# Interface edits in an antibody Fv directed at a Desulfovibrio Hpt domain

The target is an Hpt domain-containing protein from Desulfovibrio, and the sequence used may represent one domain of it. The site is almost entirely helical, with a hydrophobic face bordered by charged residues. All structures and binding effects described here come from computation rather than experiment.

Target sequence: MHEPITTAWMEEMTVKRPALVARMFAVFLEEEPKRLEAVRKALADGDAETLRFLAHSLKGASAALGAEILRGHCLALEQAAGSGDLTTAPACLLDLERELDRVFGFMRGHLDRAATA

Starting Fv: VH: DVQLQESGPSLVKPSQTLSLTCSVTGDSSSLHFGSWIRKFPGNRLEYMGYVFFGDHTDYNPSLKSRISITRDTSKNQYYLDLNSVTTEDTATYYCANIILDYWGQGTLVTVSA VL: DIVLTQSPATLSVTPGNSVSLSCRASQSVRNYLHWYQQKSHESPRLLIKAASKLESGIPSRFSGSGSGTDFTLSINSVETEDFGMYFCQQDKTELLTFGGGTKLEIK

The predicted pose of the binder on its target:
């Protein structure tokens, strides 16, 4: 299994900006559950435009954090929403939710190690 | 290759709002959201704040309710609004990515009656 | 706020000589201290990250040392292109702060 955040990103960022990495992870852990709730609502409402916007935004955040697997699931959801194909969007969201949970676990683990160093 | 460019007025009158734009070019799918820094006459640098994914912001407490940093992902831009300016806000304003390794060229803004 | 105090404010040096620039933090920033160079009419340029790690593309005559509250940027055998402003910056806390700068100028 590939890491939720790429090794290349972690190595570069923890050397250059270790305090910022911790801050970015803390913000992600606080804010992304709220965004996921908004994604679920947009899908339930059949609001393809809002769903596309939210997926695009999370895709950008994922790219910024080196979360390449999560970025891929965000792209799939964005494409489904953009084409109006809301029959495949629930499966895309399920994949996104599973990967987002892996990213959360990775980030919490990093923050725990940084606190004891 | 990512590039940042500041744009906006070079002269603003006291009590007005200073509004600047940071335009980001390069690979838009991997663009980071970013921050504003200013350099006063006398070479003092001040971190102003940032906007991040989910429109999360965090501002320098010294700028409190005067500052707003926003973004428009469809245009690959982010913005600085600084309200109620005084001559003490005269500075060179920089936009930079959130980790401060890419900086714009800077734009001098003079606040003068 | 973490206050970073840089000294001296101005340092005059003949090219070929070596210099050291000081940055003192008002409380520990561990190793989350970075050094930037800014020449006239240019944007700041990252030199040293995490107190001692040389940024890619920066000449090896630059080095950094220290941890906690006391940090030093050293330039071995100063060259004419090295003249300009030098700033330290910390990101241990949510509010990033910069030092007041040291101007390196020709003697």
């Amino acid at each position: 299994m590939h890491e939720p955040i790429t090794t290349a990103w972690m190595e570069e960022m923890t050397v250059k900006r270790p305090a910022l990495v911790a801050r970015m992870f803390a913000v992600f852990l606080e804010e992304e559950p709220k965004r996921l709730e908004a994604v679920r609502k947009a899908l339930a409402d059949g609001d393809a435009e809002t769903l596309r916007f939210l997926a695009h935004s999370l895709k950008g955040a994922s790219a910024a954090l080196g979360a390449e697997i999560l970025r891929g699931h965000c792209l799939a959801l964005e494409q489904a929403a953009g084409s109006g194909d809301l029959t495949t969007a629930p499966a895309c969201l399920l994949d996104l939710e599973r990967e987002l949970d892996r990213v959360f676990g990775f980030m919490r683990g990093h923050l725990d190690r940084a606190a004891t160093a | 290759d990512v590039q940042l460019q500041e744009s906006g007025p070079s002269l603003v009158k006291p009590s007005q709002t200073l509004s600047l734009t940071c335009s980001v070019t390069g690979d838009s799918s991997s663009l980071h959201f970013g921050s504003w820094i200013r350099k006063f006459p006398g070479n003092r640098l001040e971190y102003m704040g940032y906007v991040f994914f989910g429109d999360h912001t965090d501002y320098n407490p010294s700028l409190k309710s005067r500052i707003s940093i926003t973004r428009d992902t469809s245009k690959n831009q982010y913005y600085l609004d600084l309200n109620s300016v005084t001559t003490e806000d005269t500075a060179t304003y920089y936009c930079a990515n959130i980790i401060l390794d890419y900086w714009g060229q800077g734009t001098l803004v003079t606040v003068s009656a | 706020d973490i206050v970073l105090t840089q000294s001296p404010a101005t340092l005059s040096v003949t090219p070929g000589n070596s210099v050291s620039l000081s940055c003192r933090a008002s409380q520990s920033v561990r190793n989350y201290l970075h050094w930037y160079q800014q020449k006239s009419h240019e944007s700041p340029r990252l030199l040293i990250k995490a107190a001692s790690k040389l940024e890619s593309g920066i000449p090896s005559r630059f080095s950094g040392s220290g941890s906690g509250t006391d940090f030093t940027l050293s330039i071995n055998s100063v060259e004419t292109e090295d003249f300009g402003m030098y700033f330290c910056q910390q990101d241990k806390t949510e509010l990033l702060t910069f030092g007041g700068g040291t101007k390196l100028e020709i003697k």

The binder's heavy and light chains carry the prefixes H: and L:, and target residues have no prefix. Numbering is sequential along each chain and follows no antibody scheme.

In the starting model, H:Phe52 and H:Phe53 lie on the face that includes Met24, Val27, Phe28, Ala61 and Leu65. CDR-H3 meets Met13, Arg17 and Leu20, while the light chain covers Val15 through Pro18 and reaches Arg23. Each round applies edits chosen by a script to the running best, initially this Fv.

## CDR-H3, CDR-L1 and CDR-H1

Round 1 puts tyrosine in place of H:Leu100 and histidine in place of L:Tyr32, and scores about level with the running best. The leucine has no stable target contact, and its replacement only grazes Arg17. Histidine rests on Pro18 as L:Tyr32 does, so the interface changes little. Neither edit is kept.

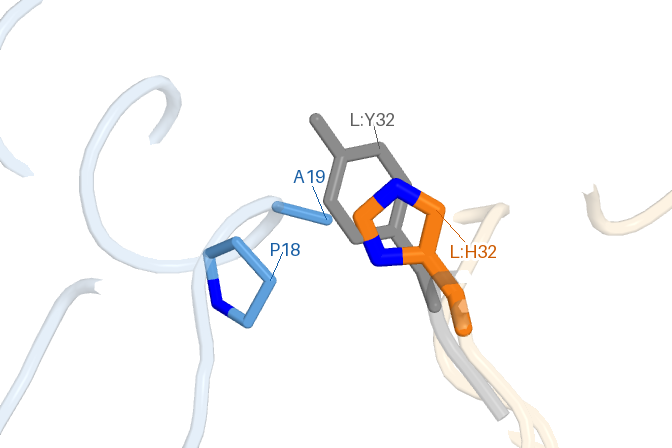
Histidine in place of L:Tyr32 near Pro18 and Ala19, with the old side chain gray, the new one orange and target residues blue. These views use one predicted model apiece and draw its polar contacts as dashes; the description keeps to bonds found in a majority of the models.

Round 2 combines leucine in place of H:Ser29 with tyrosine in place of H:His32, and the calculation has no clear preference. The serine brushes Gly60 and Ala63, whereas leucine lies against Ala64. Tyrosine retains the histidine's contact with Ala64 and adds Gly60. Extra packing on these small residues appears to offer little, and the starting Fv stands.

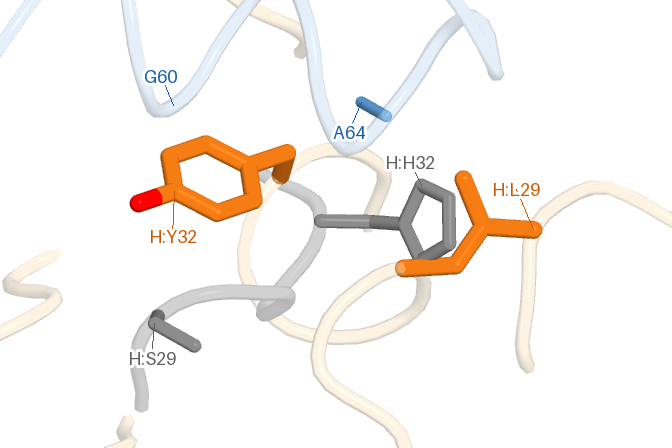
Tyrosine in place of H:His32 and leucine in place of H:Ser29, with Gly60 and Ala64.

Round 3, with phenylalanine in place of H:His56 and aspartate in place of H:Ile99, scores below the running best. Beforehand, the histidine touches Val27 and the isoleucine sits against Met13 and Arg17. The variant cannot be placed reliably on the target, so its contacts are unknown. Putting a charge at a nonpolar packing position may be costly, but either edit could be responsible, and both are discarded.

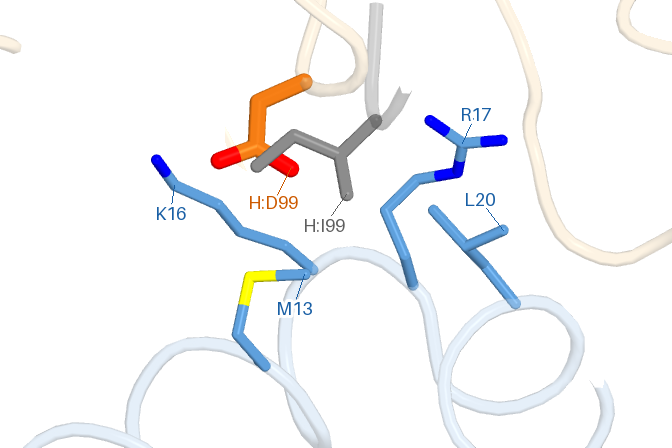
Aspartate in place of H:Ile99, with Met13, Lys16, Arg17 and Leu20.

## Around Arg17 and Arg23

Round 4 introduces glycine in place of L:Asp91 and tyrosine in place of L:Glu94, a pair strongly favored by the calculation. The original acids form salt bridges with Arg17 and Arg23, respectively. Glycine only skims Lys16, Arg17 and Pro18, while tyrosine lies against Ala19 and Arg23 and makes a backbone hydrogen bond with Arg17. Elsewhere, H:Phe52 gains Leu20, H:Ile98 gains Met13 and H:His56 forms a hydrogen bond to Glu31, although H:Ile99 loses its packing against Arg17.

Charged groups must shed water to enter an interface, so the new packing may be worth more than the old salt bridges. The contributions of the two edits cannot be separated, and both enter the running best.

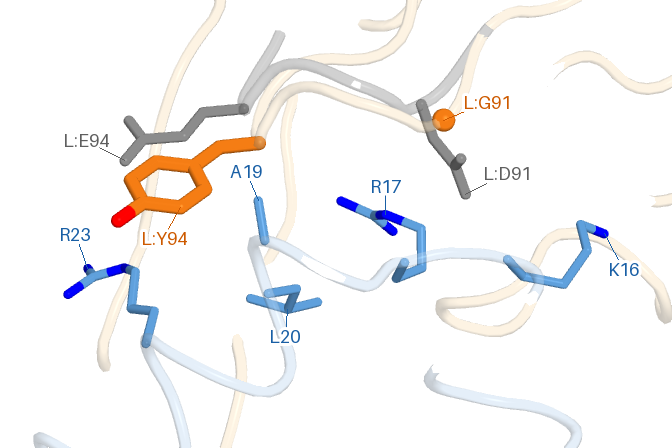
Tyrosine in place of L:Glu94 and glycine in place of L:Asp91, with the old binder overlaid on the new pose beside Lys16, Arg17, Ala19, Leu20 and Arg23.

Round 5 puts aspartate in place of both H:Thr57 and L:Leu96, and scores far below the running best. H:Asp57 loses the threonine's backbone hydrogen bond with Arg23. L:Asp96 stays against Arg17 and adds a salt bridge. Despite other light-chain gains, H:Tyr50 loses its hydrogen bond to Arg23, H:Phe52 leaves Leu20 and H:Phe53 leaves Met24. The new charge pair apparently fails to repay these losses, though neither edit can be blamed alone. Both are dropped.

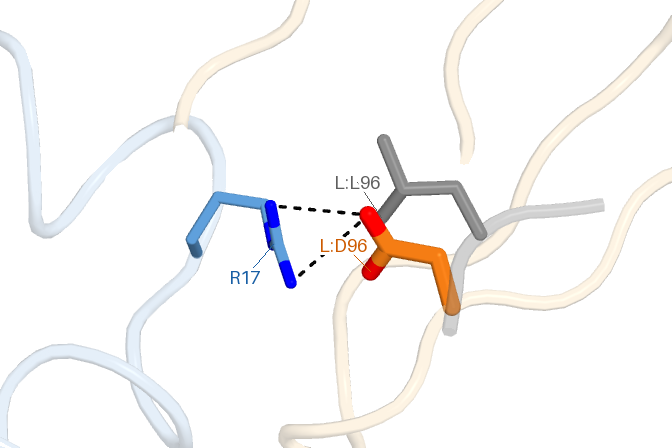
Aspartate in place of L:Leu96, beside Arg17.

## CDR-H2 at the charged rim

In round 6, tyrosine in place of H:His56 is disfavored by the calculation. Both rings contact Val27 and Glu31 and hydrogen-bond to the latter, so local contacts do not explain the result. The cost may be indirect: L:Lys49 gains contact with Lys16, but hydrogen bonds disappear between H:Ile99 and Lys16 and from H:Tyr50 and H:Thr57 to Arg23. Histidine stays.

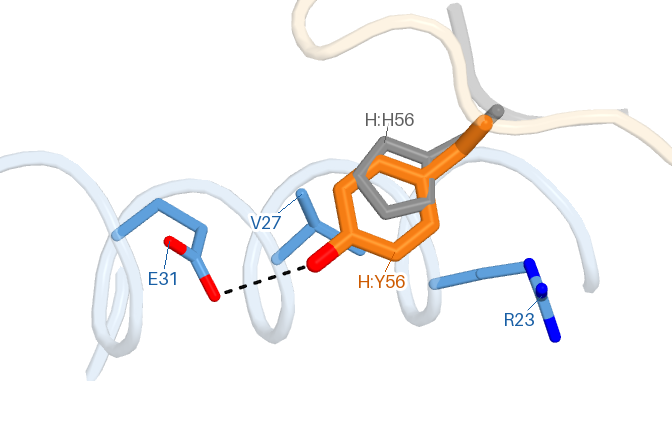
Tyrosine in place of H:His56, with Arg23, Val27 and Glu31.

Round 7 puts asparagine in place of H:Gly54 and scores above the running best. Glycine makes no lasting contact, whereas asparagine hydrogen-bonds to Glu31, Glu32 and Arg35. An amide both donates and accepts hydrogen bonds, which probably suits this cluster of mixed charge. Elsewhere, Val15 exchanges L:Lys49 for L:Tyr32 as a partner, and H:Tyr50 loses its bond to Arg23. The edit is carried forward.

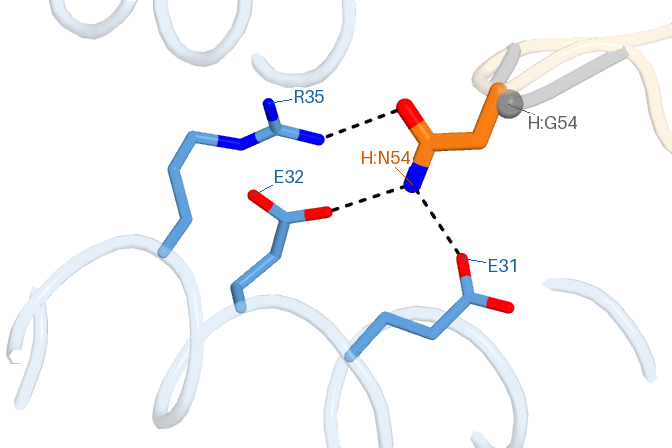
Asparagine in place of H:Gly54, with Glu31, Glu32 and Arg35.

## The light chain along Val15 to Arg23

Round 8 tests leucine in place of L:Tyr94, and the calculation favors it. Leucine preserves the backbone hydrogen bond with Arg17 and the contacts with Ala19 and Arg23, and also reaches Leu20. L:Lys49 regains Val15. A branched aliphatic side chain seems to fit this nonpolar patch more closely than a flat ring, and L:Leu94 joins the running best.

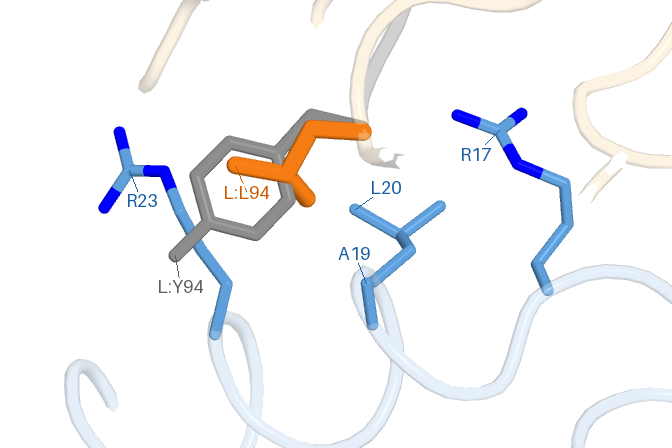
Leucine in place of L:Tyr94, with Arg17, Ala19, Leu20 and Arg23.

With glutamine in place of L:His34, round 9 roughly ties the running best. Histidine rests against Lys16, while glutamine makes only glancing contact with Val15 and Lys16. Lys16 loses hydrogen bonds with H:Ile99 and L:Tyr36 but gains packing from L:Lys49. The contacts do not clearly explain why these losses cost so little. The edit is not adopted.

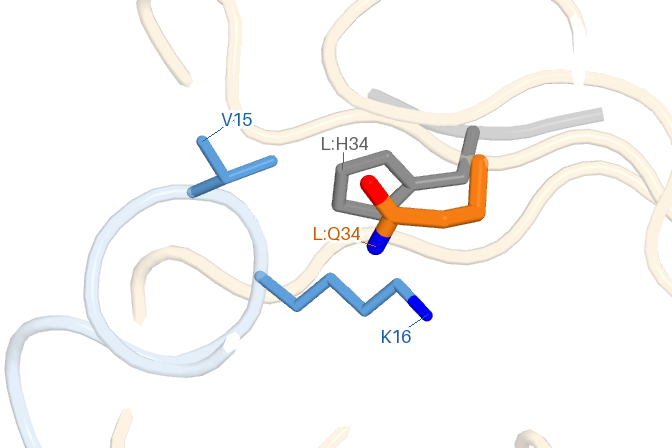
Glutamine in place of L:His34, beside Val15 and Lys16.

## The hydrophobic face and its margins

In round 10, leucine in place of H:Phe52 scores below the running best. The ring spans Leu20, Arg23, Met24 and Val27, but leucine reaches only Leu20 and Met24. H:Asn54 and H:His56 also lose their hydrogen bonds to Glu31, and Lys16 trades a bond with L:Tyr36 for one between its backbone and L:His34. The broad ring may both cover the helix and position its loop neighbors, and it is retained.

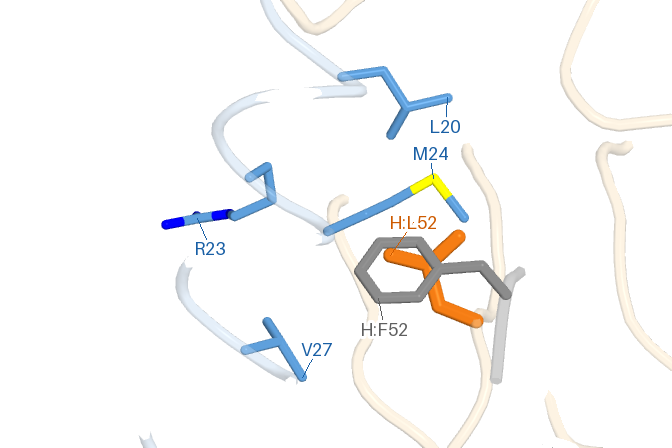
Leucine in place of H:Phe52, with Leu20, Arg23, Met24 and Val27.

Round 11 puts histidine in place of H:Asn54 and is neither favored nor disfavored. Histidine keeps the hydrogen bonds to Glu32 and Arg35, lacks the one to Glu31, and adds packing against Arg35, Ser57 and Ala61. Like asparagine, it can donate and accept hydrogen bonds, which may be the main requirement here. The running best keeps asparagine.

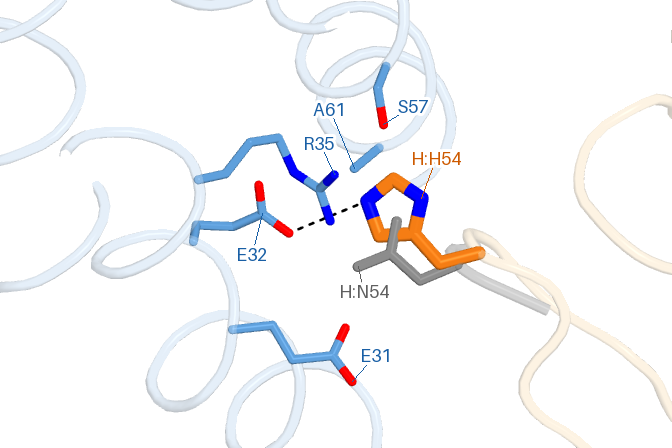
Histidine in place of H:Asn54, with Glu31, Glu32, Arg35, Ser57 and Ala61.

Phenylalanine in place of H:His32, in round 12, scores about the same as the running best. Histidine touches Ala63 and Ala64, whereas phenylalanine has no persistent partner on the target. Those alanine contacts therefore seem to add little to predicted binding. The edit is set aside.

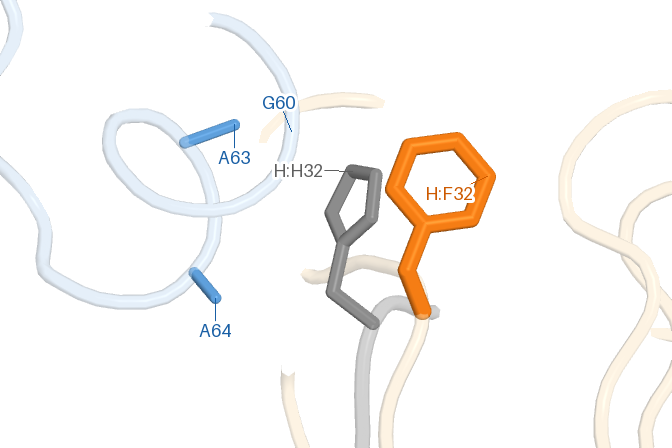
Phenylalanine in place of H:His32, with Gly60, Ala63 and Ala64.

Round 13 introduces valine in place of H:Phe53, which the calculation disfavors. Phenylalanine lies among Met24, Val27, Phe28, Ala61, Ala64 and Leu65. Valine retains only Ala61, and neighboring H:Phe52 loses Leu20. Hydrophobic character alone appears insufficient without the reach to cover this surface, and phenylalanine remains.

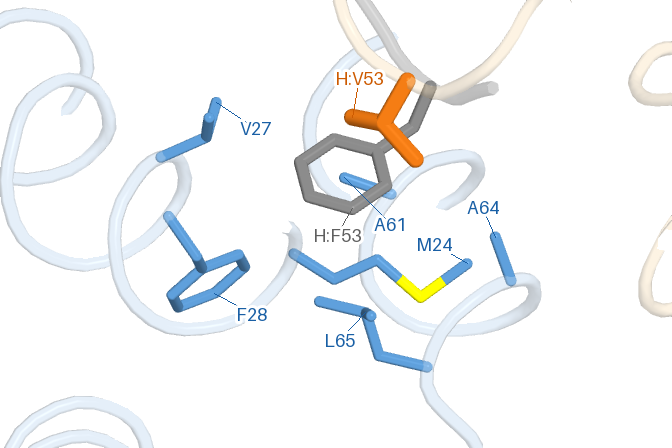
Valine in place of H:Phe53, with Met24, Val27, Phe28, Ala61, Ala64 and Leu65.

In round 14, glutamine in place of H:His32 comes out even with the running best. Glutamine holds the contact with Ala64 and gives up Ala63. Together with the tyrosine and phenylalanine variants, this suggests a tolerant position at the edge of the interface. Histidine is left as it is.

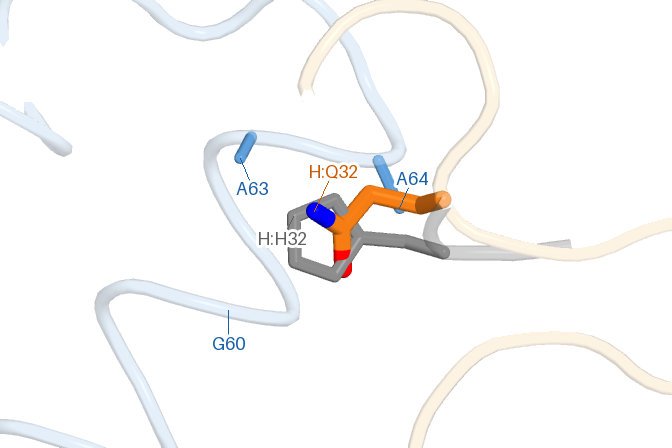
Glutamine in place of H:His32, with Gly60, Ala63 and Ala64.

Round 15, with arginine in place of H:Phe53, scores below the running best. Of the ring's packing partners, arginine keeps only Val27. It forms salt bridges with Glu31 and Glu32 but approaches the like charge of Arg35, and H:Asn54 loses its bond to Glu32. As with valine, lost hydrophobic coverage is the likely cost, perhaps compounded here by repulsion. The edit is rejected.

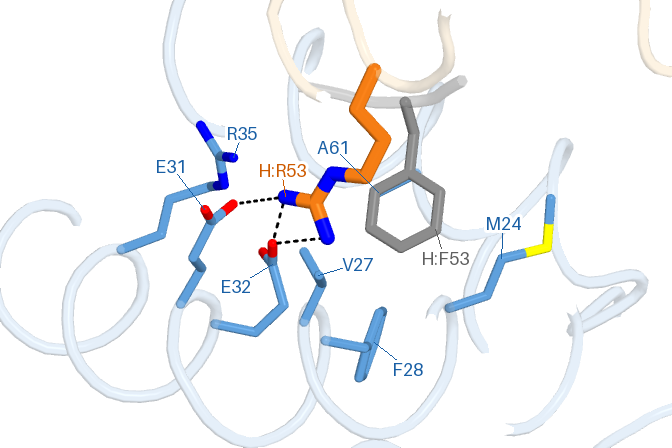
Arginine in place of H:Phe53, with Met24, Val27, Phe28, Glu31, Glu32, Arg35 and Ala61.

## The whole interface

The overall best design is that of round 8, with asparagine in place of H:Gly54, glycine in place of L:Asp91 and leucine in place of L:Glu94. It scores far above the starting Fv, and its interface is predicted with confidence.

Final Fv: VH: DVQLQESGPSLVKPSQTLSLTCSVTGDSSSLHFGSWIRKFPGNRLEYMGYVFFNDHTDYNPSLKSRISITRDTSKNQYYLDLNSVTTEDTATYYCANIILDYWGQGTLVTVSA VL: DIVLTQSPATLSVTPGNSVSLSCRASQSVRNYLHWYQQKSHESPRLLIKAASKLESGIPSRFSGSGSGTDFTLSINSVETEDFGMYFCQQGKTLLLTFGGGTKLEIK

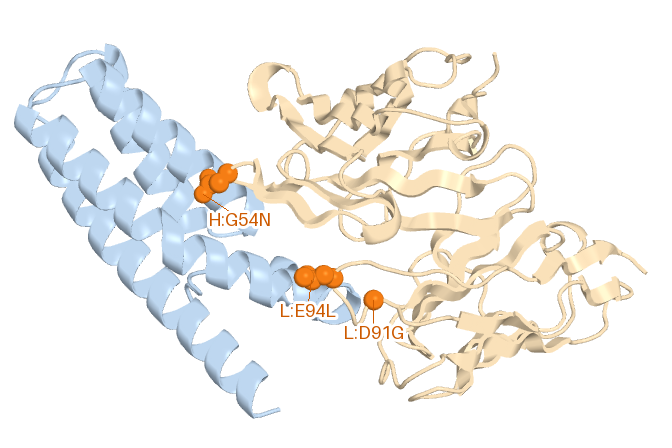
The final complex, with the target pale blue, the binder pale orange and side chains that differ from the start as orange spheres.

The predictions favor large aromatic side chains on the target's hydrophobic face: H:Phe52 across Leu20, Met24 and Val27, and H:Phe53 extending to Phe28, Ala61 and Leu65. At the rim of Glu31, Glu32 and Arg35, they favor a hydrogen-bond donor and acceptor such as H:Asn54 or H:His54, and they prefer H:His56 to tyrosine.

In CDR-L3, the preferred combination is small L:Gly91 with nonpolar L:Leu94 against Ala19, Leu20 and Arg23, although the glycine is never tested alone. H:Ile98, H:Ile99 and L:Leu96 supply further nonpolar packing around Met13, Lys16 and Arg17, but their individual contributions are not isolated. H:His32 tolerates each replacement tried, with no gain.

The predictions argue against shrinking either CDR-H2 phenylalanine and against exchanging packing for charge. Both rounds that introduce aspartate are disfavored, albeit as paired edits, and on this target a new salt bridge does not by itself signal stronger predicted binding.